# Nanobody variants against a bacterial zinc finger DksA/TraR C4-type domain-containing protein

The target is a bacterial zinc finger DksA/TraR C4-type domain-containing protein.

Target sequence: MQYPKNLLQPIWEYLKKLETDLLTRKKQIAKEDPFADTARLNDNADDGTEAAEQFGHDQAEAMKGETEGVLSRVRGAMKRIDEGVYGKCMACGSMIDTDRLGIDPTAELCLSCAKKNNK

Starting nanobody, numbered sequentially rather than by an antibody scheme: EVQLVESGGGLVQPGGSLTLSCAASGSTLPISFMAWYRQAPGKKRELVAGITSWGFTNYMDSVKGRFTISRDNAKNSVYLQMNSLRAEDTAVYYCTAQKLTGDPDELDEYWGQGTLVTVSS

Predicted structure:
């Protein structure tokens, strides 16, 4: 497989910018987590304050997980560009449609193989 | 939850022009692909134009040369400049957005409520 470099360069630049934005978002989620302030966690606060902090922490953990998932896929796609295999279906070796890559630039499987793996 | 707000529809004479706008809000993760669809009464919904985050575009054949899609990634906004409008362009136009997720099996596609474009003498 080889998409021309003039098609790959804008995608790589987009993925690199996206990686940076996701790392920034991950840091922001960590800052906004109520559990980030250990002095407040040590307080004997009322039950209402502790429940609100637990709810906010649980939300922060969920957002962090979503962000890390997308980040992992972005890094995988950048690696595949570097290795010269971007756009090749990991299961069957056929080219992944450019329409599919336009929607999800991190896609690893062609539509046909993605359907076979879908449970 | 992503919300899409369309604007710019209206009544216009044949040969006229309109610009449709759509802003996506509420997304905590990046919007990878944005597009315009349309649906005329009694017809199936059809893709009019789409644009990737890196600026690659596609258009249905009947609008090539007349319509131009563009996007502002900083505002999560997409625009459709419609020139040389014809009666067959009359339809409700819908903005769509695809959001990247951590789960490749999950389809996160969002739709606006639509904006009516009427091309009539």
């Amino acid at each position: 497989m080889q998409y021309p470099k003039n098609l790959l360069q804008p995608i790589w630049e987009y993925l690199k910018k996206l990686e940076t934005d996701l790392l920034t978002r991950k840091k922001q989620i960590a800052k906004e987590d109520p559990f980030a302030d250990t002095a407040r966690l040590n307080d004997n606060a009322d039950d209402g304050t502790e429940a609100a902090e637990q709810f906010g922490h649980d939300q922060a953990e969920a957002m962090k997980g979503e962000t890390e998932g997308v980040l992992s896929r972005v890094r995988g796609a950048m690696k595949r560009i570097d290795e010269g295999v971007y756009g090749k279906c990991m299961a069957c070796g056929s080219m992944i449609d450019t329409d599919r890559l336009g929607i999800d630039p991190t896609a690893e499987l062609c539509l046909s193989c993605a359907k076979k793996n879908n449970k | 939850e992503v919300q899409l707000v369309e604007s710019g529809g209206g009544l216009v004479q044949p040969g006229g022009s309109l610009t449709l706008s759509c802003a996506a809000s509420g997304s905590t993760l990046p919007i990878s692909f944005m597009a315009w669809y349309r649906q005329a009464p009694g017809k199936k919904r059809e893709l009019v134009a789409g644009i990737t985050s890196w600026g690659f575009t596609n258009y249905m054949d009947s609008v090539k040369g007349r319509f131009t899609i563009s996007r502002d990634n900083a505002k999560n906004s997409v625009y459709l400049q419609m020139n040389s409008l014809r009666a067959e362009d009359t339809a409700v136009y819908y903005c769509t957005a695809q959001k990247l997720t951590g789960d490749p099996d999950e389809l996160d596609e969002y739709w606006g409520q639509g904006t009516l474009v009427t091309v009539s003498s």

All structures and outcomes described here are computed predictions, and none has been checked by experiment.

## Trial 1. Ser32Tyr/Ser53Val

In the starting nanobody, which is the first baseline, Ser32 of CDR1 hydrogen-bonds to the backbone of target Ile103, and Ser53 of CDR2 rests against target Tyr14. Ser32Tyr/Ser53Val is predicted to impair binding and is not kept. The variant has no reliable binding pose. Larger side chains may crowd these sites, but the two effects cannot be separated.

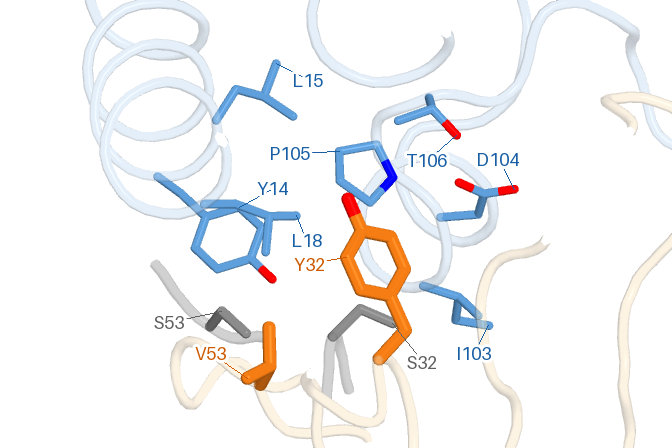
Ser32Tyr/Ser53Val near target Tyr14 and Ile103, with old side chains in gray, new ones in orange and target residues in blue. Only one of the repeated predictions is pictured each time, with dashes for its possible hydrogen bonds; some don't hold up in repeat predictions, and the text doesn't count them.

## Trial 2. Phe33Trp/Gly102Glu

Binder Phe33 lies against target Ile103, while binder Gly102 in CDR3 grazes target Glu66, Gly69, Val70 and Arg73. With Phe33Trp/Gly102Glu the modelled interaction gets weaker, so the baseline stands. The new contacts are uncertain. Tryptophan may be too bulky, or the glutamate may be repelled by Glu66.

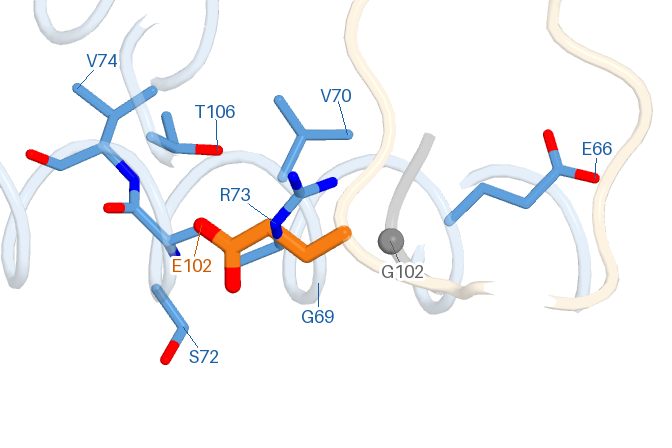
Gly102Glu laid onto the baseline pose, near target Glu66, Gly69, Val70 and Arg73.

## Trial 3. Ser32Phe

Ser32Phe changes only the serine that bonds to the backbone of target Ile103. The edit is expected to hurt and is dropped. No dependable pose emerges, although a rigid ring plausibly fits too poorly here to repay the loss of the hydroxyl.

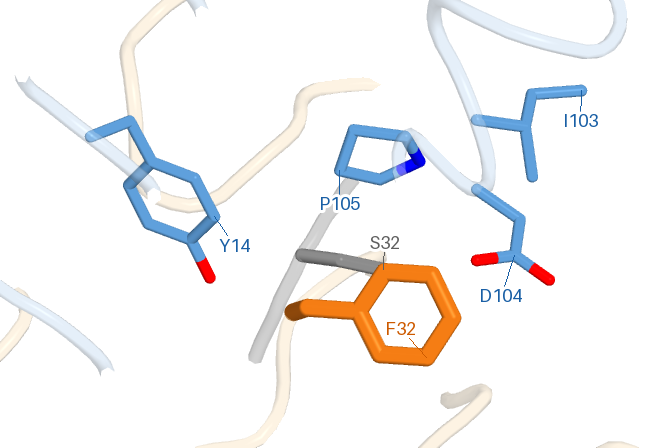
Ser32Phe beside target Tyr14, Ile103, Asp104 and Pro105.

## Trial 4. Leu100Phe

Binder Leu100 in CDR3 contacts target Val70 and Asp104, and Leu100Phe makes it aromatic. The modelled interaction weakens, and leucine stays. The variant cannot be placed with confidence. Since both side chains are hydrophobic, size or shape is the likelier problem.

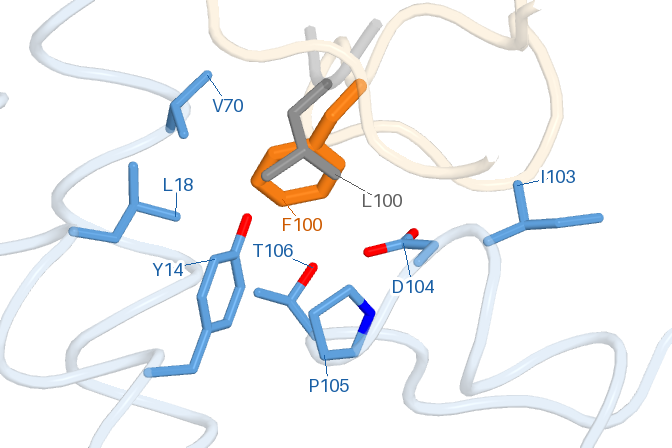
Leu100Phe among target Val70, Ile103 and Asp104.

## Trial 5. Ser32Met

Ser32Met replaces the serine bonded to target Ile103 with a long, flexible, nonpolar residue. It is predicted to improve binding greatly, and the variant becomes the baseline.

Met32 settles against target Tyr14 and Pro105, perhaps bending into a space that a ring cannot use. Elsewhere, binder Asp105 gains a salt bridge to target Arg100, binder Trp54 a hydrogen bond to the backbone of target Gly102, and binder Pro30 a contact with target Leu22. Binder Thr28 loses its backbone hydrogen bond to target Arg25, and binder Phe56 leaves target Leu7 and Pro10. Some of the benefit may therefore come from a wider adjustment of the interface.

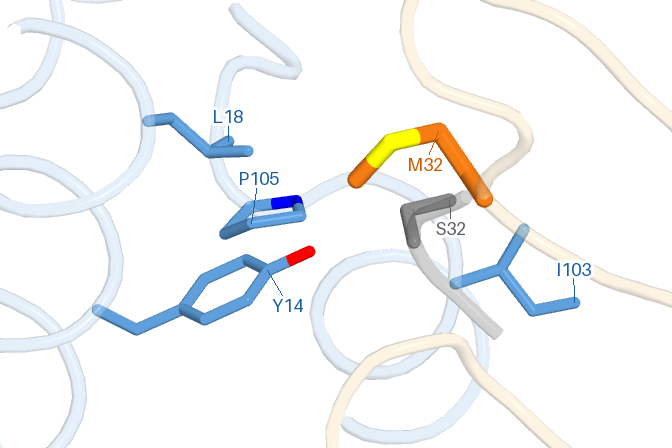
Ser32Met with target Tyr14, Leu18, Ile103 and Pro105.

## Trial 6. Met32Tyr/Asp105Phe

Binder Met32 touches target Tyr14 and Pro105. Binder Asp105 in CDR3 pairs with target Arg100 and hydrogen-bonds to the backbone of target Glu108 and Leu109, despite nearby acidic side chains. Met32Tyr/Asp105Phe makes the modelled interaction much weaker and is discarded. There is no trustworthy pose to inspect, but phenylalanine cannot make those polar bonds, and a ring at position 32 may again fit badly.

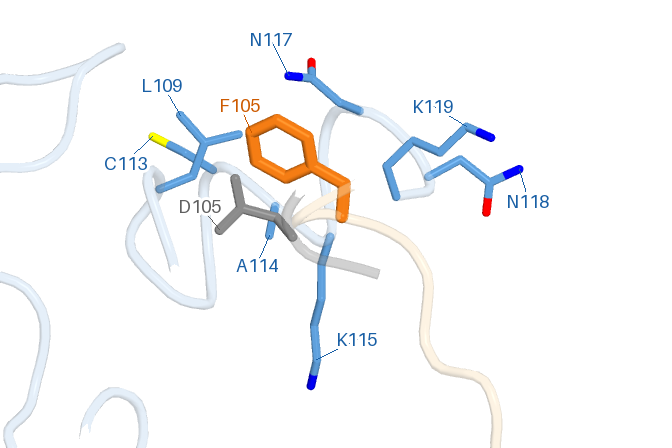
Asp105Phe laid onto the baseline pose, near target Leu109, Cys113 and Asn118.

## Trial 7. Trp54Phe/Thr101Ser

Binder Trp54 in CDR2 covers target Pro10, Ile11, Tyr14 and Gly102 and hydrogen-bonds to that glycine's backbone. Binder Thr101 bonds to target Arg73 through its own backbone. Trp54Phe/Thr101Ser is expected to hurt, leaving the baseline unchanged.

Ser101 preserves the bond to Arg73. Phe54 touches target Ile11, Tyr14 and Pro105 but loses Pro10 and Gly102. Its smaller ring, which has no hydrogen-bond donor, is a plausible cause, though neither edit is tested alone.

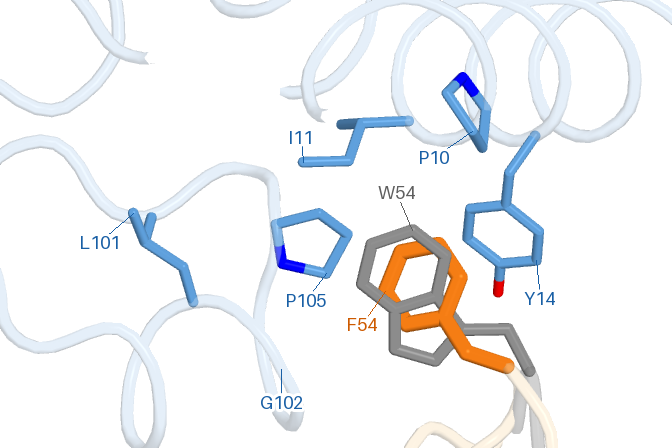
Trp54Phe against target Pro10, Ile11, Tyr14, Gly102 and Pro105.

## Trial 8. Leu100Tyr

Leu100Tyr puts a hydroxyl-bearing ring where binder Leu100 now touches target Val70. Predicted binding is severely impaired, and the edit is set aside. The pose is unresolved, but as with phenylalanine, the site may not accommodate a broad, flat side chain.

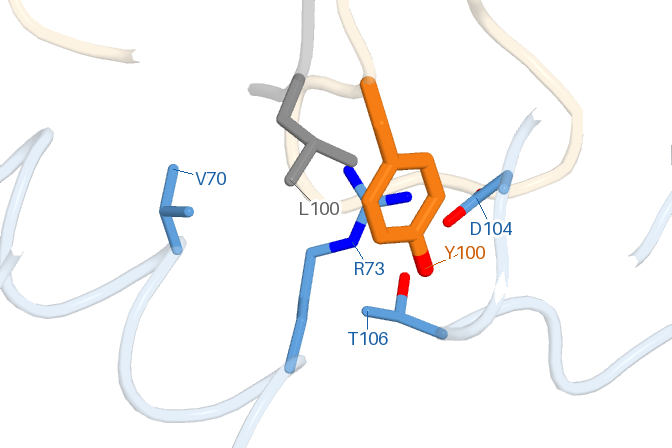
Leu100Tyr laid onto the baseline pose, near target Val70, Arg73 and Asp104.

## Trial 9. Pro30Leu/Lys99Arg

Binder Pro30 in CDR1 sits against target Leu18, Leu22 and Val70, whereas binder Lys99 in CDR3 has no persistent partner on the target. The modelled interaction gets stronger with Pro30Leu/Lys99Arg, and both edits join Met32 in the baseline.

Leu30 contacts target Glu66 and Val70, and Arg99 forms a salt bridge with Glu66. Binder Leu29 shifts from target Val70 to Leu18, Asp21 and Leu22, while binder Thr28 lets go of target Arg25. Arginine's longer reach and the repacking of CDR1 against the target helices could both contribute.

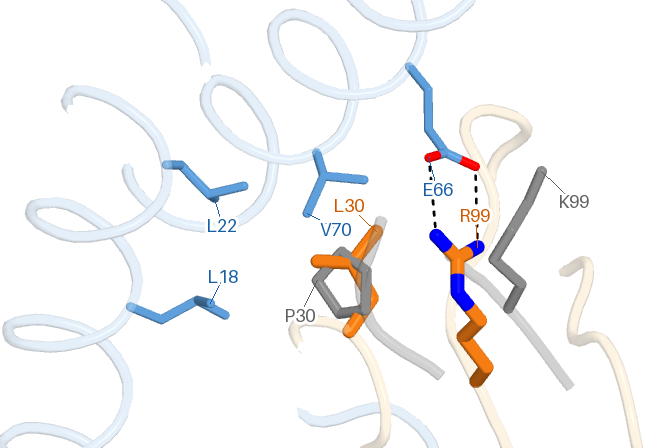
Pro30Leu/Lys99Arg with target Leu18, Leu22, Glu66 and Val70.

## Trial 10. Leu100Val

In this baseline, binder Leu100 leans on target Asp104. Shortening it through Leu100Val is expected to hurt considerably, so leucine is retained. Val100 touches both target Val70 and Asp104, and the contacts thus do not explain the loss.

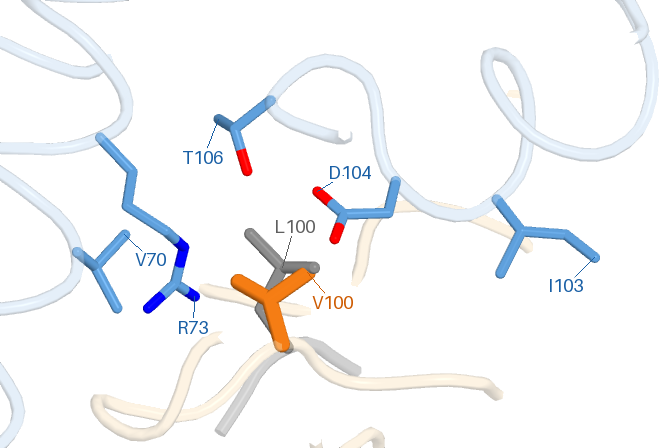
Leu100Val near target Val70, Arg73 and Asp104.

## Trial 11. Leu100His

Leu100His substitutes a polar ring for the leucine next to target Asp104. The modelled interaction becomes far weaker, and the baseline holds. No pose is well supported. Together with the phenylalanine, tyrosine and valine results, this suggests that the site favors leucine's particular length and branching.

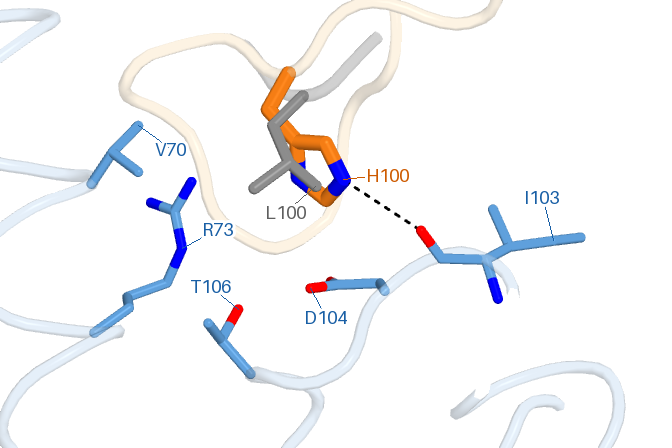
Leu100His beside target Val70, Ile103 and Asp104.

## Trial 12. Asp105Ser/Leu107Glu

Binder Asp105 only brushes target Asn118 in the current baseline, and binder Leu107, also in CDR3, contacts target Ile103. Asp105Ser/Leu107Glu is predicted to impair binding sharply and is not carried forward.

Neither new residue keeps a stable contact with the target. Binder Leu100 regains target Val70, while binder Pro104 loses target Arg73. Removing nonpolar cover from Ile103 may be costly, as may removing an aspartate that reaches target Arg100 in another variant.

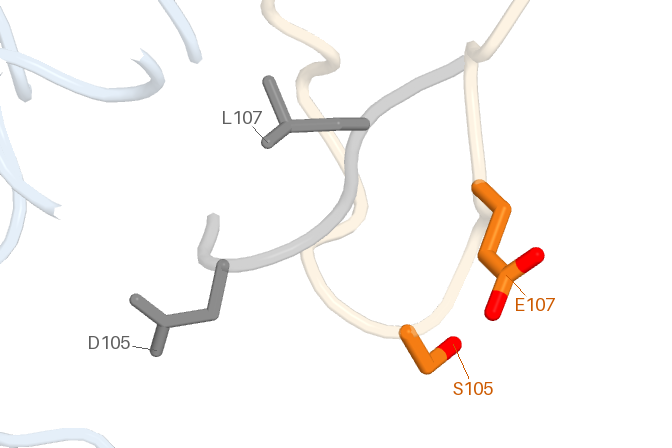
Asp105Ser/Leu107Glu with the old binder laid onto the new pose and no target residue near enough to be drawn.

## Trial 13. Gln98Ile/Leu100Pro

In CDR3, Gln98 lies against target Ile103 and Leu100 against target Asp104. Gln98Ile/Leu100Pro greatly weakens the modelled interaction, and neither edit is kept. The binding geometry is uncertain. Proline removes the leucine side chain and may distort the loop, but isoleucine could share the blame.

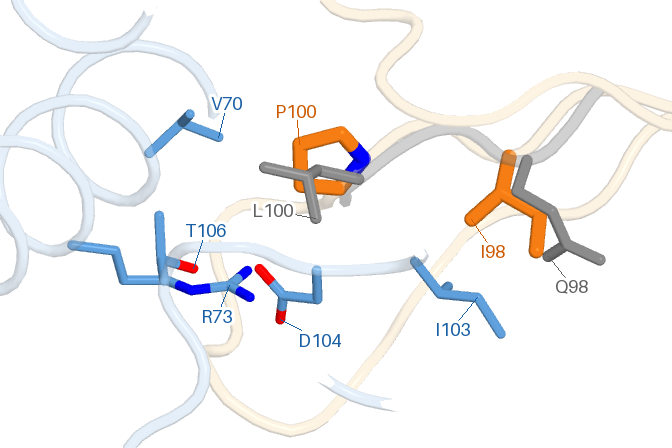
Gln98Ile/Leu100Pro near target Val70, Ile103 and Asp104.

## Trial 14. Trp54Phe/Phe56Gly

Binder Trp54 spans target Pro10, Ile11, Tyr14, Leu101, Gly102 and Pro105, and binder Phe56 again covers target Leu7 and Pro10. Trp54Phe/Phe56Gly is expected to hurt badly, so both original residues stay. The variant adopts no convincing pose. Shrinking one ring and deleting the other probably strips much of the hydrophobic surface from CDR2.

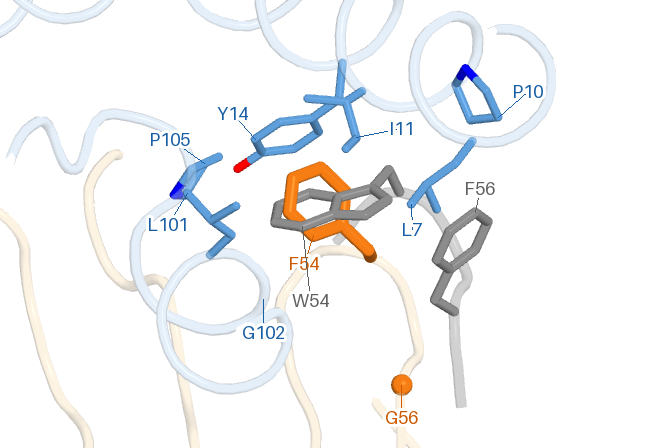
Trp54Phe/Phe56Gly with target Leu7, Pro10, Ile11 and Tyr14.

## Trial 15. Met32Ser

Met32Ser restores the starting serine in place of the methionine that touches target Tyr14 and Pro105. The edit is predicted to improve binding and enters the baseline, alongside Leu30 and Arg99.

Ser32 recovers its hydrogen bond to the backbone of target Ile103. Binder Leu100 picks up target Val70, the backbone of binder Asp103 bonds to target Arg73, and binder Asp105 bonds to the backbone of target Glu108. Binder Leu29 and Pro104 lose target Leu22 and Arg73, respectively. Because the opposite edit is favored in trial 5, the preference at position 32 appears to depend on residue 30, residue 99 or both, perhaps through how the loops sit.

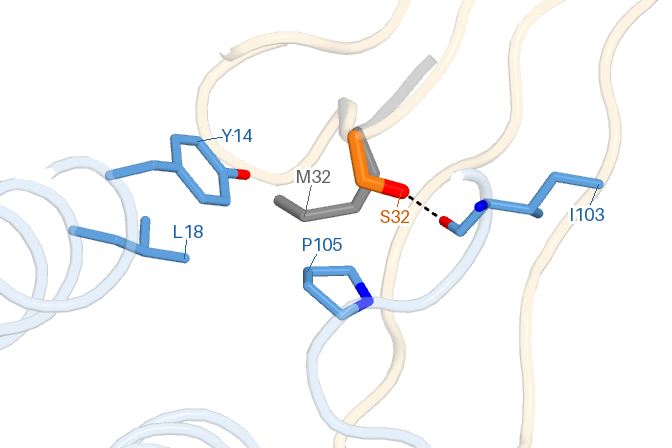
Met32Ser beside target Tyr14, Leu18, Ile103 and Pro105.

## Trial 16. Arg99Gln

Binder Arg99 forms a salt bridge with target Glu66 but also lies near the like charge of target Arg25. When Arg99Gln removes its charge, the modelled interaction gets weaker, and arginine is kept.

Gln99 finds no lasting target contact. Binder Gly102 gains a backbone hydrogen bond to target Glu66, but binder Asp105 stops packing against target Glu108 and binder Glu106 loses its backbone bond to target Arg73. The salt bridge seems to outweigh any repulsion from Arg25.

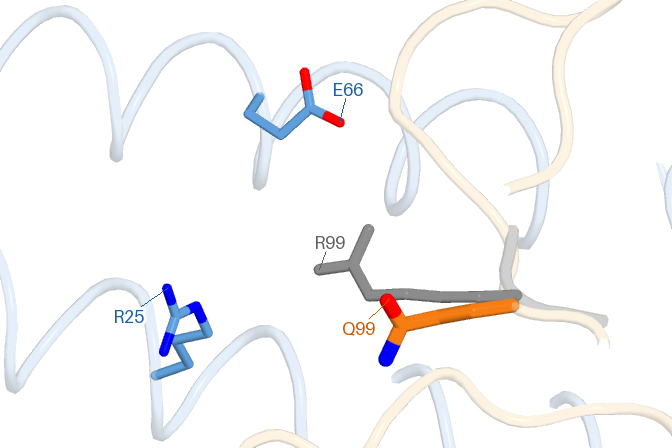
Arg99Gln with target Arg25 and Glu66.

## What the predictions favor

The best design is that of trial 15. It differs from the start only by Pro30Leu/Lys99Arg, yet is predicted to bind far better, with a confidently modelled interface.

Final sequence: EVQLVESGGGLVQPGGSLTLSCAASGSTLLISFMAWYRQAPGKKRELVAGITSWGFTNYMDSVKGRFTISRDNAKNSVYLQMNSLRAEDTAVYYCTAQRLTGDPDELDEYWGQGTLVTVSS

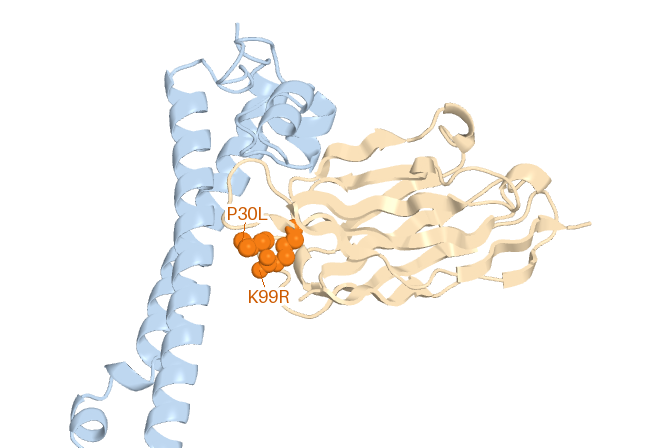
The final complex, with the target in pale blue, the binder in pale orange and the Pro30Leu/Lys99Arg side chains as orange spheres.

The predictions favor nonpolar cover for the target's helices. Large aromatics at binder positions 54 and 56 lie over target Leu7, Pro10, Ile11 and Tyr14, and leucines at 29, 30 and 100 meet target Leu18 and Val70. Binder Phe33, Gln98 and Leu107 add packing around target Ile103 and Asp104.

Polar contacts complete the interface: binder Arg99 pairs with target Glu66, binder Asp105 pairs with target Arg100, and the CDR3 backbone bonds to target Arg73. Position 32 depends on context, preferring serine alongside Leu30 and Arg99 but methionine alongside Pro30 and Lys99.

The models disfavor aromatics at binder position 32, neutral glutamine at 99 and every tested replacement of Leu100. On the less direct evidence of paired edits, they also argue against shrinking the CDR2 aromatics or replacing Asp105 and Leu107.